Designing a minibinder for a bacterial N-acetyltransferase domain

The surface that the binder covers on its target, a bacterial N-acetyltransferase domain-containing protein, is assembled from strands, helices and loops. It mixes charged and polar side chains with a few hydrophobic ones.

Target sequence: MKIRRANEKDMEGINCLLCQVLAVHHEGRPDLFQKDTKKYTDEELRALLGKDKRPVFVAVDEKEQVMGYAFCIFQQHIGDNILTDIRTLYIDDLCVDEHCRGQQIGRSLYDFVLDFAKKQHCYNVTLNVWACNEGALRFYERCGLVPQKIGMETILTG

Starting binder, 73 residues: SNERKIELPKYYDEEDDATYRVLMIGDKLEFFKKKGDGFVQFASYQLDEEPSDDPAEYEAQADAAARRFLGIN

All structures and outcomes here are computed, not measured. Each round makes one or more replacements in the working design, the best binder so far.

Problem 1. The starting binder has no reliably predicted placement on the target, so its loop residue D48 has no assignable partners. What does D48Y do?

Solution. The variant underperforms in silico and is dropped. Its placement is also uncertain, so contacts cannot explain why the aromatic ring fares worse than the small acid.

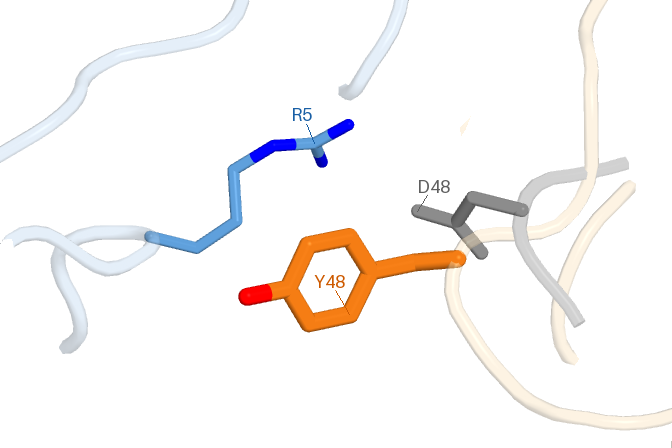
D48Y near target R5, with the old side chain gray, the new one orange and target residues blue. Dashes in these pictures mark polar contacts in a single prediction; a bond that most other predictions lack is treated as absent in the text.

Problem 2. Binder R68 lies in the helix, its contacts likewise undefined. How does R68H fare?

Solution. The predicted effect is negative, and R68 stays. Histidine is shorter and usually neutral, but neither complex is modelled well enough to show whether that matters.

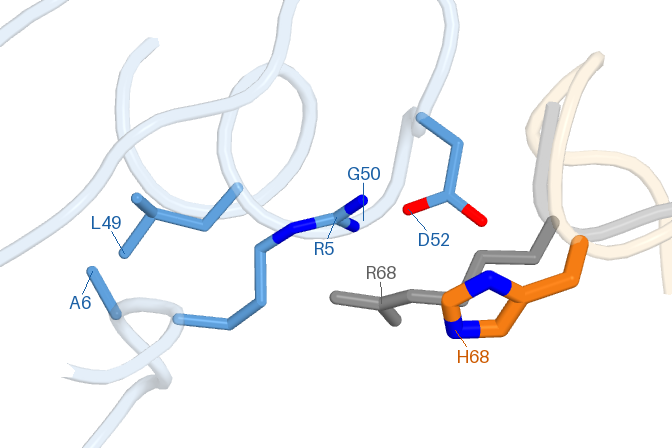
R68H with target R5, G50 and D52.

Problem 3. A43, in the binder's fifth strand, has no established partner. What follows from the long, positive side chain of A43R?

Solution. It underperforms the starting design in silico and is set aside. The binding position remains unresolved, leaving no structural explanation.

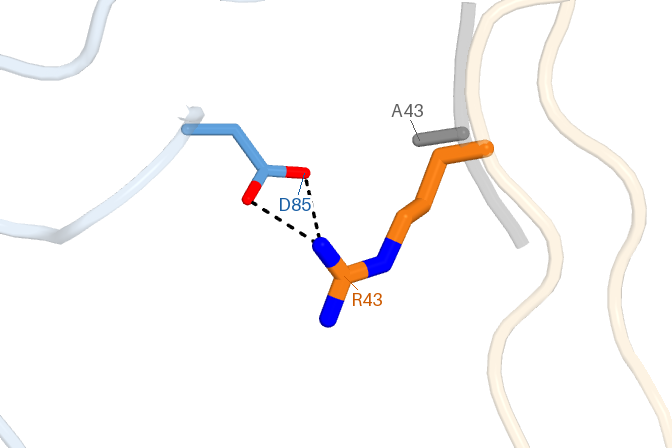
A43R near target D85, with the binders superposed.

Problem 4. L70K puts a charge in place of a leucine in the binder's helix, whose contacts are unknown. What is the effect?

Solution. The predicted effect is negative, so leucine is retained. With the docking still uncertain, the cause is unclear.

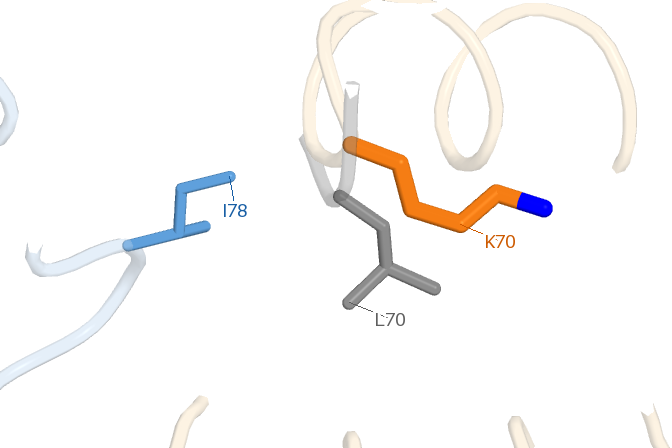
L70K near target I78, with the binders superposed.

Problem 5. A43Q/D48E lengthens a strand residue and a loop residue of the starting binder, neither with defined contacts. How does the pair compare?

Solution. It outperforms the start in silico and becomes the working design, now with a credible placement. Binder Q43 grazes target F74, Q76 and I78. Binder E48 forms a salt bridge with target R5, although it also lies near the like-charged D52. Glutamate's extra reach may enable that bridge, but this round cannot separate the two replacements.

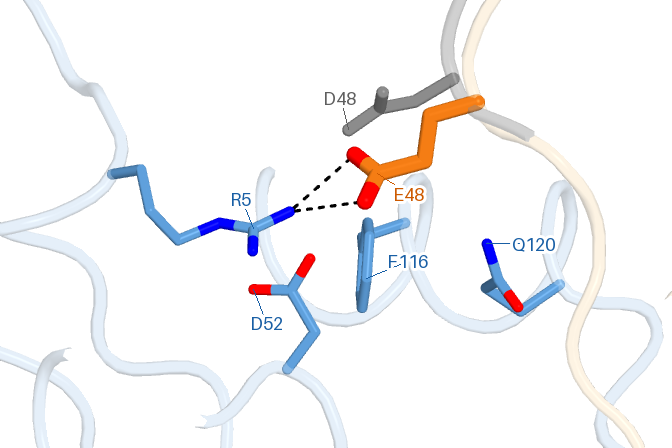
D48E with target R5, D52, F116 and Q120.

Problem 6. Binder R68 now rests against target D52, forming a salt bridge and a hydrogen bond between their backbones, but it also sits near the positive target R5. What happens with R68Y?

Solution. The predicted effect is strongly negative, and the replacement is rejected. The complex is no longer well defined. Pairing with D52 probably matters more than any repulsion from R5, and tyrosine cannot supply the charge.

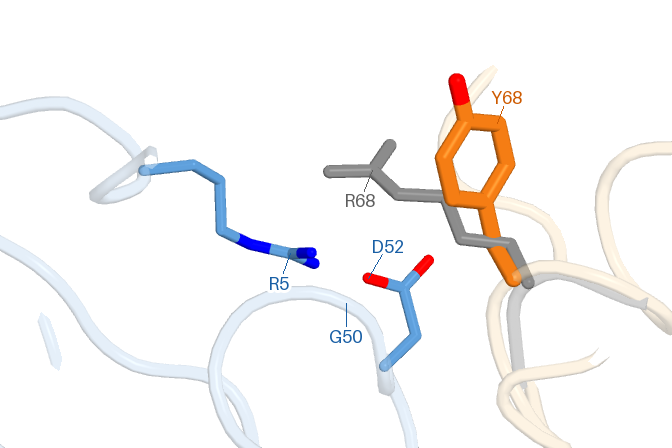
R68Y with target R5, G50 and D52.

Problem 7. Binder loop residue D16 makes a salt bridge with target K53, as R68 does with target D52. How does D16N/R68I perform?

Solution. It underperforms badly in silico, and neither change is kept. The binder loses its dependable placement. Neutralizing both salt bridges is a plausible cause, though the share of each replacement is unknown.

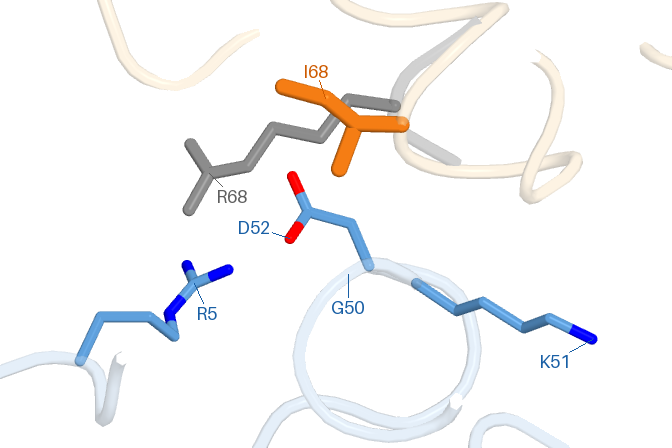
R68I, overlaid on the earlier design, with target R5, G50, K51 and D52.

Problem 8. Y45, in the binder's fifth strand, lies against target F74 and Q120. What does Y45K do?

Solution. The predicted effect is large and negative, so Y45 stays. No trustworthy arrangement emerges for the variant. A flexible, charged lysine is probably a poor substitute for a broad ring beside the hydrophobic F74.

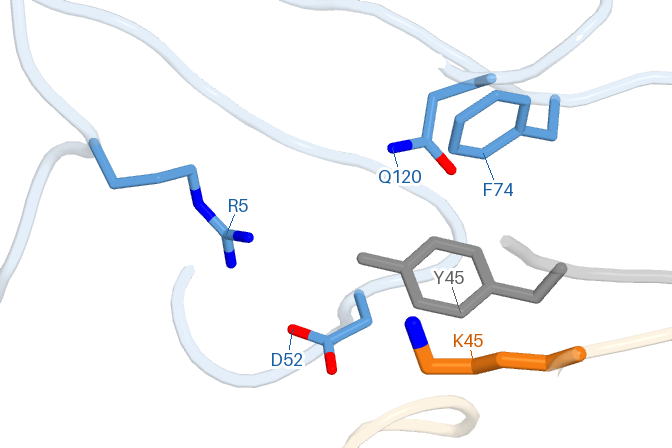
Y45K with target R5, D52, F74 and Q120.

Problem 9. Next door on the strand, binder S44 hydrogen-bonds to target R87. How does S44E compare?

Solution. This variant outperforms the working design in silico and takes its place. E44 makes hydrogen bonds involving backbone atoms with target Q76 and R87, which may hold the strand more firmly. A negative charge should also suit the neighborhood of R87, although no salt bridge appears in this model.

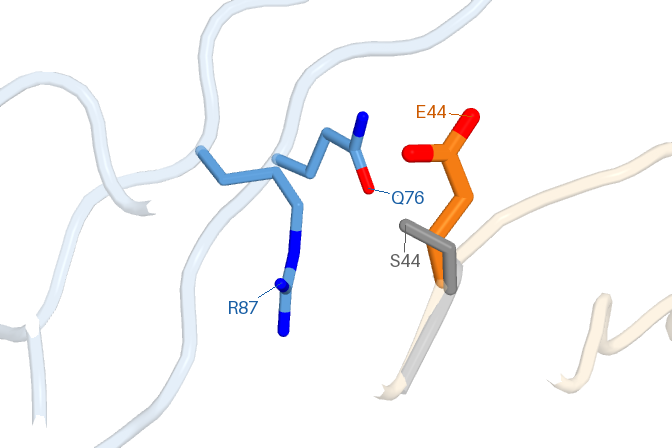
S44E with target Q76 and R87.

Problem 10. Binder Q43 brushes target F74, Q75, Q76, I78 and R87. What happens when Q43A restores the original alanine?

Solution. The predicted effect is about neutral, and the working design keeps Q43. Alanine still skims Q76 and I78, while binder E44 loses its backbone hydrogen bond to Q76. Glutamine seems to add little here, which suggests that D48E mattered more in round 5, though the background has since changed.

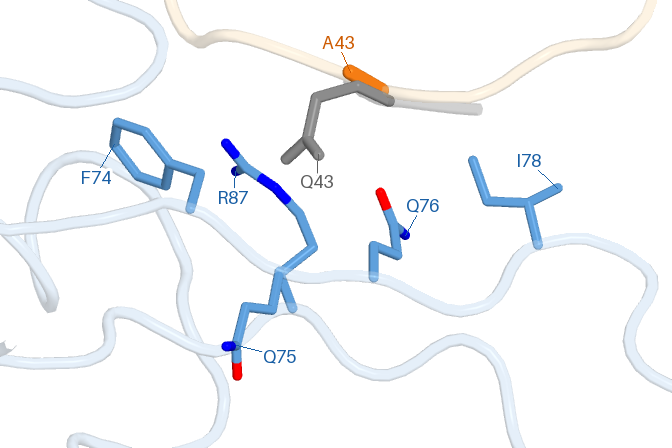
Q43A with target F74, Q75, Q76, I78 and R87.

Problem 11. In the binder's helix, L70 makes only glancing contact with target K51. What comes of L70I?

Solution. The two designs are roughly level in silico, and L70 remains. Isoleucine lightly touches target K51 and K53. Exchanging similarly sized hydrophobic residues at the edge of the interface apparently changes little.

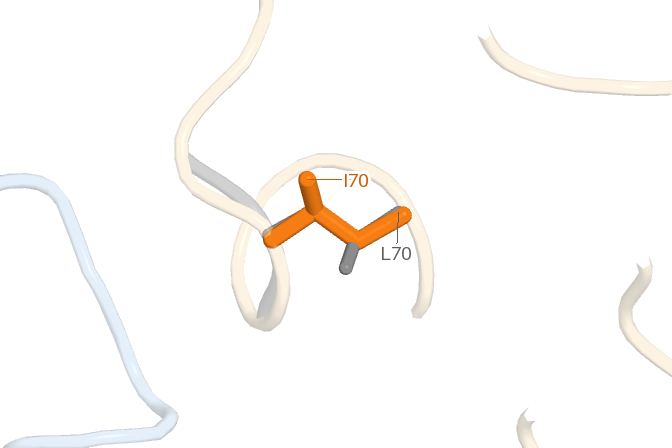
L70I, with no target residue close enough to be drawn.

Problem 12. Binder Y45 still leans on target F74 and Q120. How does the neutral, polar side chain of Y45Q fare?

Solution. It underperforms by a wide margin in silico and is discarded. The binder's position becomes uncertain. Since glutamine is uncharged, losing the ring is a likelier common cause for this result and round 8 than lysine's charge.

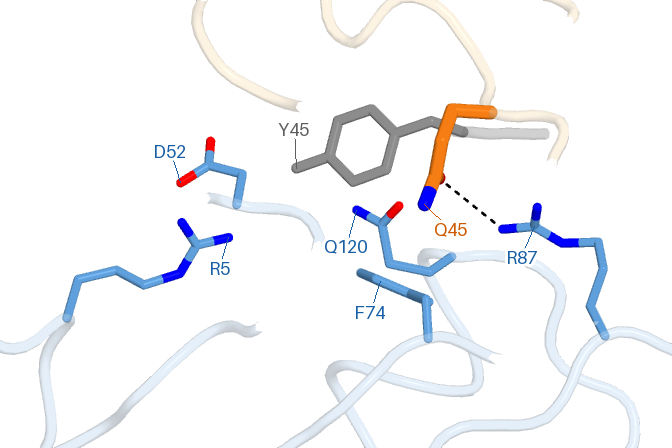
Y45Q with target F74, R87 and Q120.

Problem 13. Y20, in the binder's third strand, has no consistent target contact, while Q43 lightly meets the target around F74, Q76 and I78. What does Y20W/Q43L do?

Solution. The predicted effect is negative, and both replacements are left behind. W20 just reaches target K53, and L43 settles against F74 and Q76. This added contact does not explain the decline, and neither replacement can be blamed alone.

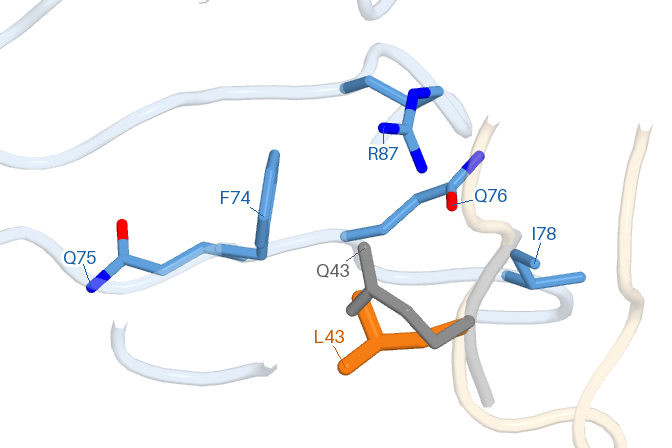
Q43L with target F74, Q75, Q76, I78 and R87.

Problem 14. Y45S puts a small hydroxyl-bearing side chain where the binder's ring meets target F74 and Q120. What is the result?

Solution. Serine underperforms tyrosine in silico and is not adopted. The complex stays defined, with S45 faintly touching target R87 and Q120, and binder Q46 gaining contact with target H121. That gain seemingly fails to make up for the lost packing against F74.

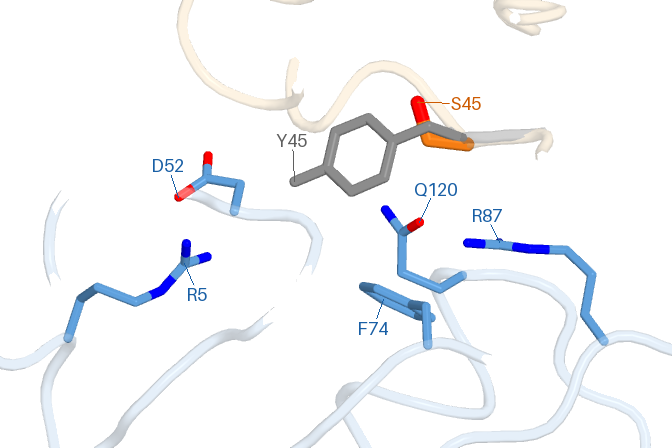
Y45S with target F74, R87 and Q120.

Problem 15. Q43A/Y45I trims the binder's lightly engaged glutamine and exchanges the ring facing target F74 and Q120 for a branched hydrophobic group. How does it perform?

Solution. The predicted effect is strongly negative, leaving the working design unchanged. The variant has no reliable docking position. Because Q43A alone is neutral, Y45I is the likelier cause, suggesting that hydrophobicity cannot stand in for tyrosine's shape and reach.

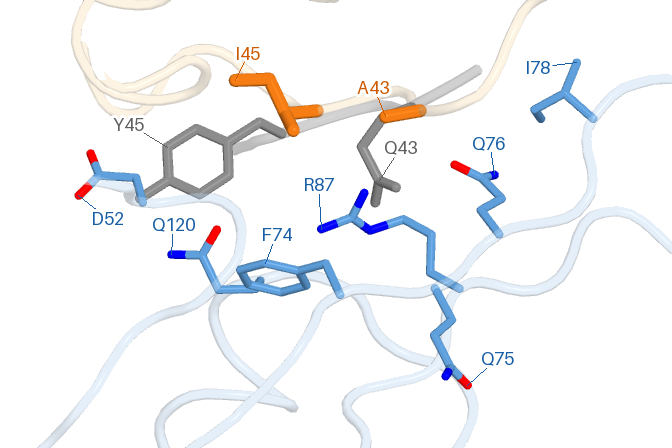
Q43A/Y45I with target F74, Q76, I78, R87 and Q120.

Problem 16. Binder L70 only grazes target K51. What follows from L70R?

Solution. The variant underperforms severely in silico, so L70 is retained. Its placement cannot be resolved. Both positive residues tried here fare worse while isoleucine is tolerated, so repulsion from target K51 and K53 is possible, as is disturbed packing within the binder. Leucine's slight contact does not settle the matter.

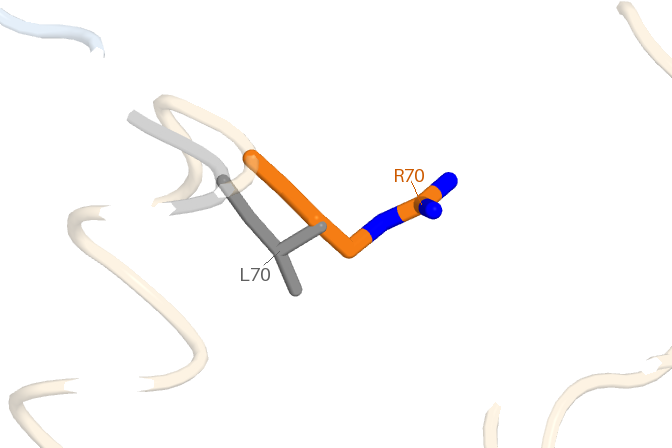
L70R, with no target residue near enough to appear.

Problem 17. Q46, in the binder's fifth strand, sits against target Q120 and shares a backbone hydrogen bond with it. What happens when Q46N shortens the side chain by one carbon?

Solution. The predicted effect is large and positive, and N46 joins the working design. It keeps the backbone bond to Q120, hydrogen-bonds to target R87 and nestles against target H121. Binder E44 trades its backbone bond to R87 for a salt bridge, while binder E48 and F69 gain packing against target F116 and F74, respectively. The shorter amide may let both strand and helix seat more closely.

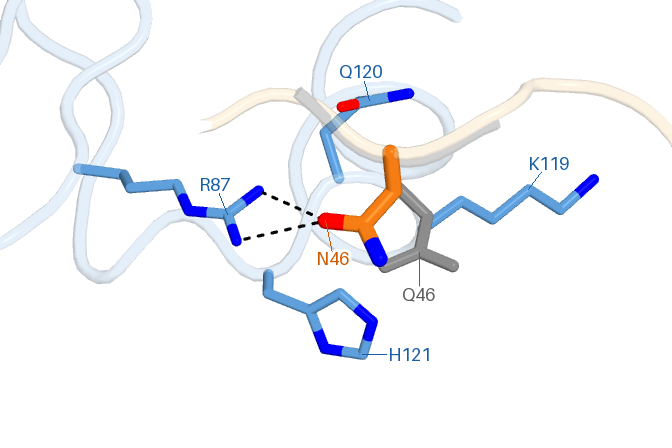
Q46N with target R87, K119, Q120 and H121.

Problem 18. Earlier in the same strand, binder Q41 rests on the hydrophobic target I78. How does Q41F fare?

Solution. It underperforms markedly in silico, and Q41 stays. F41 still meets I78, binder E15 and D16 gain salt bridges with target K51 and K53, and binder E44 regains its backbone bond to target R87. However, binder Q43 and E44 lose their hydrogen bonds to target Q76. The bulky ring may shift the binder, at a cost the new contacts do not repay.

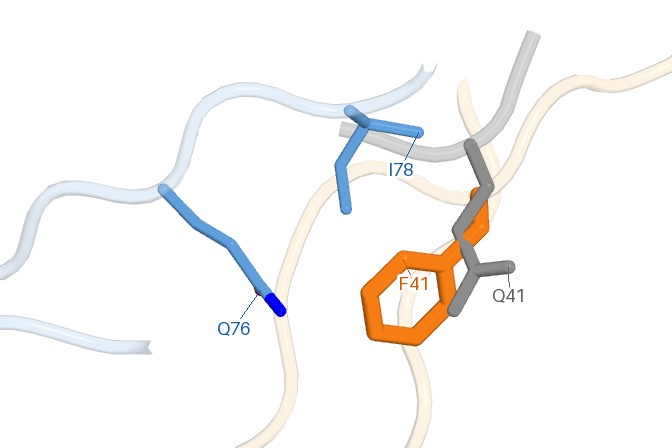
Q41F with target Q76 and I78.

The best design overall comes from round 17. It carries A43Q/S44E/Q46N/D48E, far outperforms the start in silico and has a confidently predicted interface.

Final sequence: SNERKIELPKYYDEEDDATYRVLMIGDKLEFFKKKGDGFVQFQEYNLEEEPSDDPAEYEAQADAAARRFLGIN

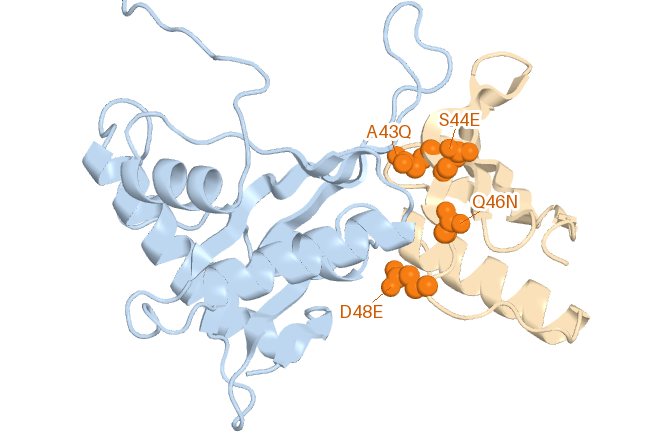
The final complex, with the target pale blue, the binder pale orange and side chains that differ from the start as orange spheres.

The predictions favor a binder whose fifth strand presents an aromatic residue between well-fitted polar ones. Tyrosine at 45 covers target F74 and Q120, and none of the alternatives tried matches it. Glutamate at 44 engages target Q76 and R87, and the short amide of asparagine at 46 links target R87, Q120 and H121. Glutamine at 41 meets target I78. Glutamine at 43 hydrogen-bonds to Q76 in the final model, though alanine does about as well in an earlier background.

Beyond the strand, the models favor complementary charges: glutamate at binder position 48 for target R5, and arginine at 68 for target D52. Binder F69, never varied, lies against target D52, K53 and F74 and bonds to the backbone of K53. Position 70 accepts leucine or isoleucine.

The predictions argue against removing the ring at 45, replacing the arginine at 68, putting a positive charge at 70 or placing phenylalanine at 41. Extra packing or salt bridges alone do not ensure a better predicted binder, particularly when the hydrogen bonds to target Q76 are lost.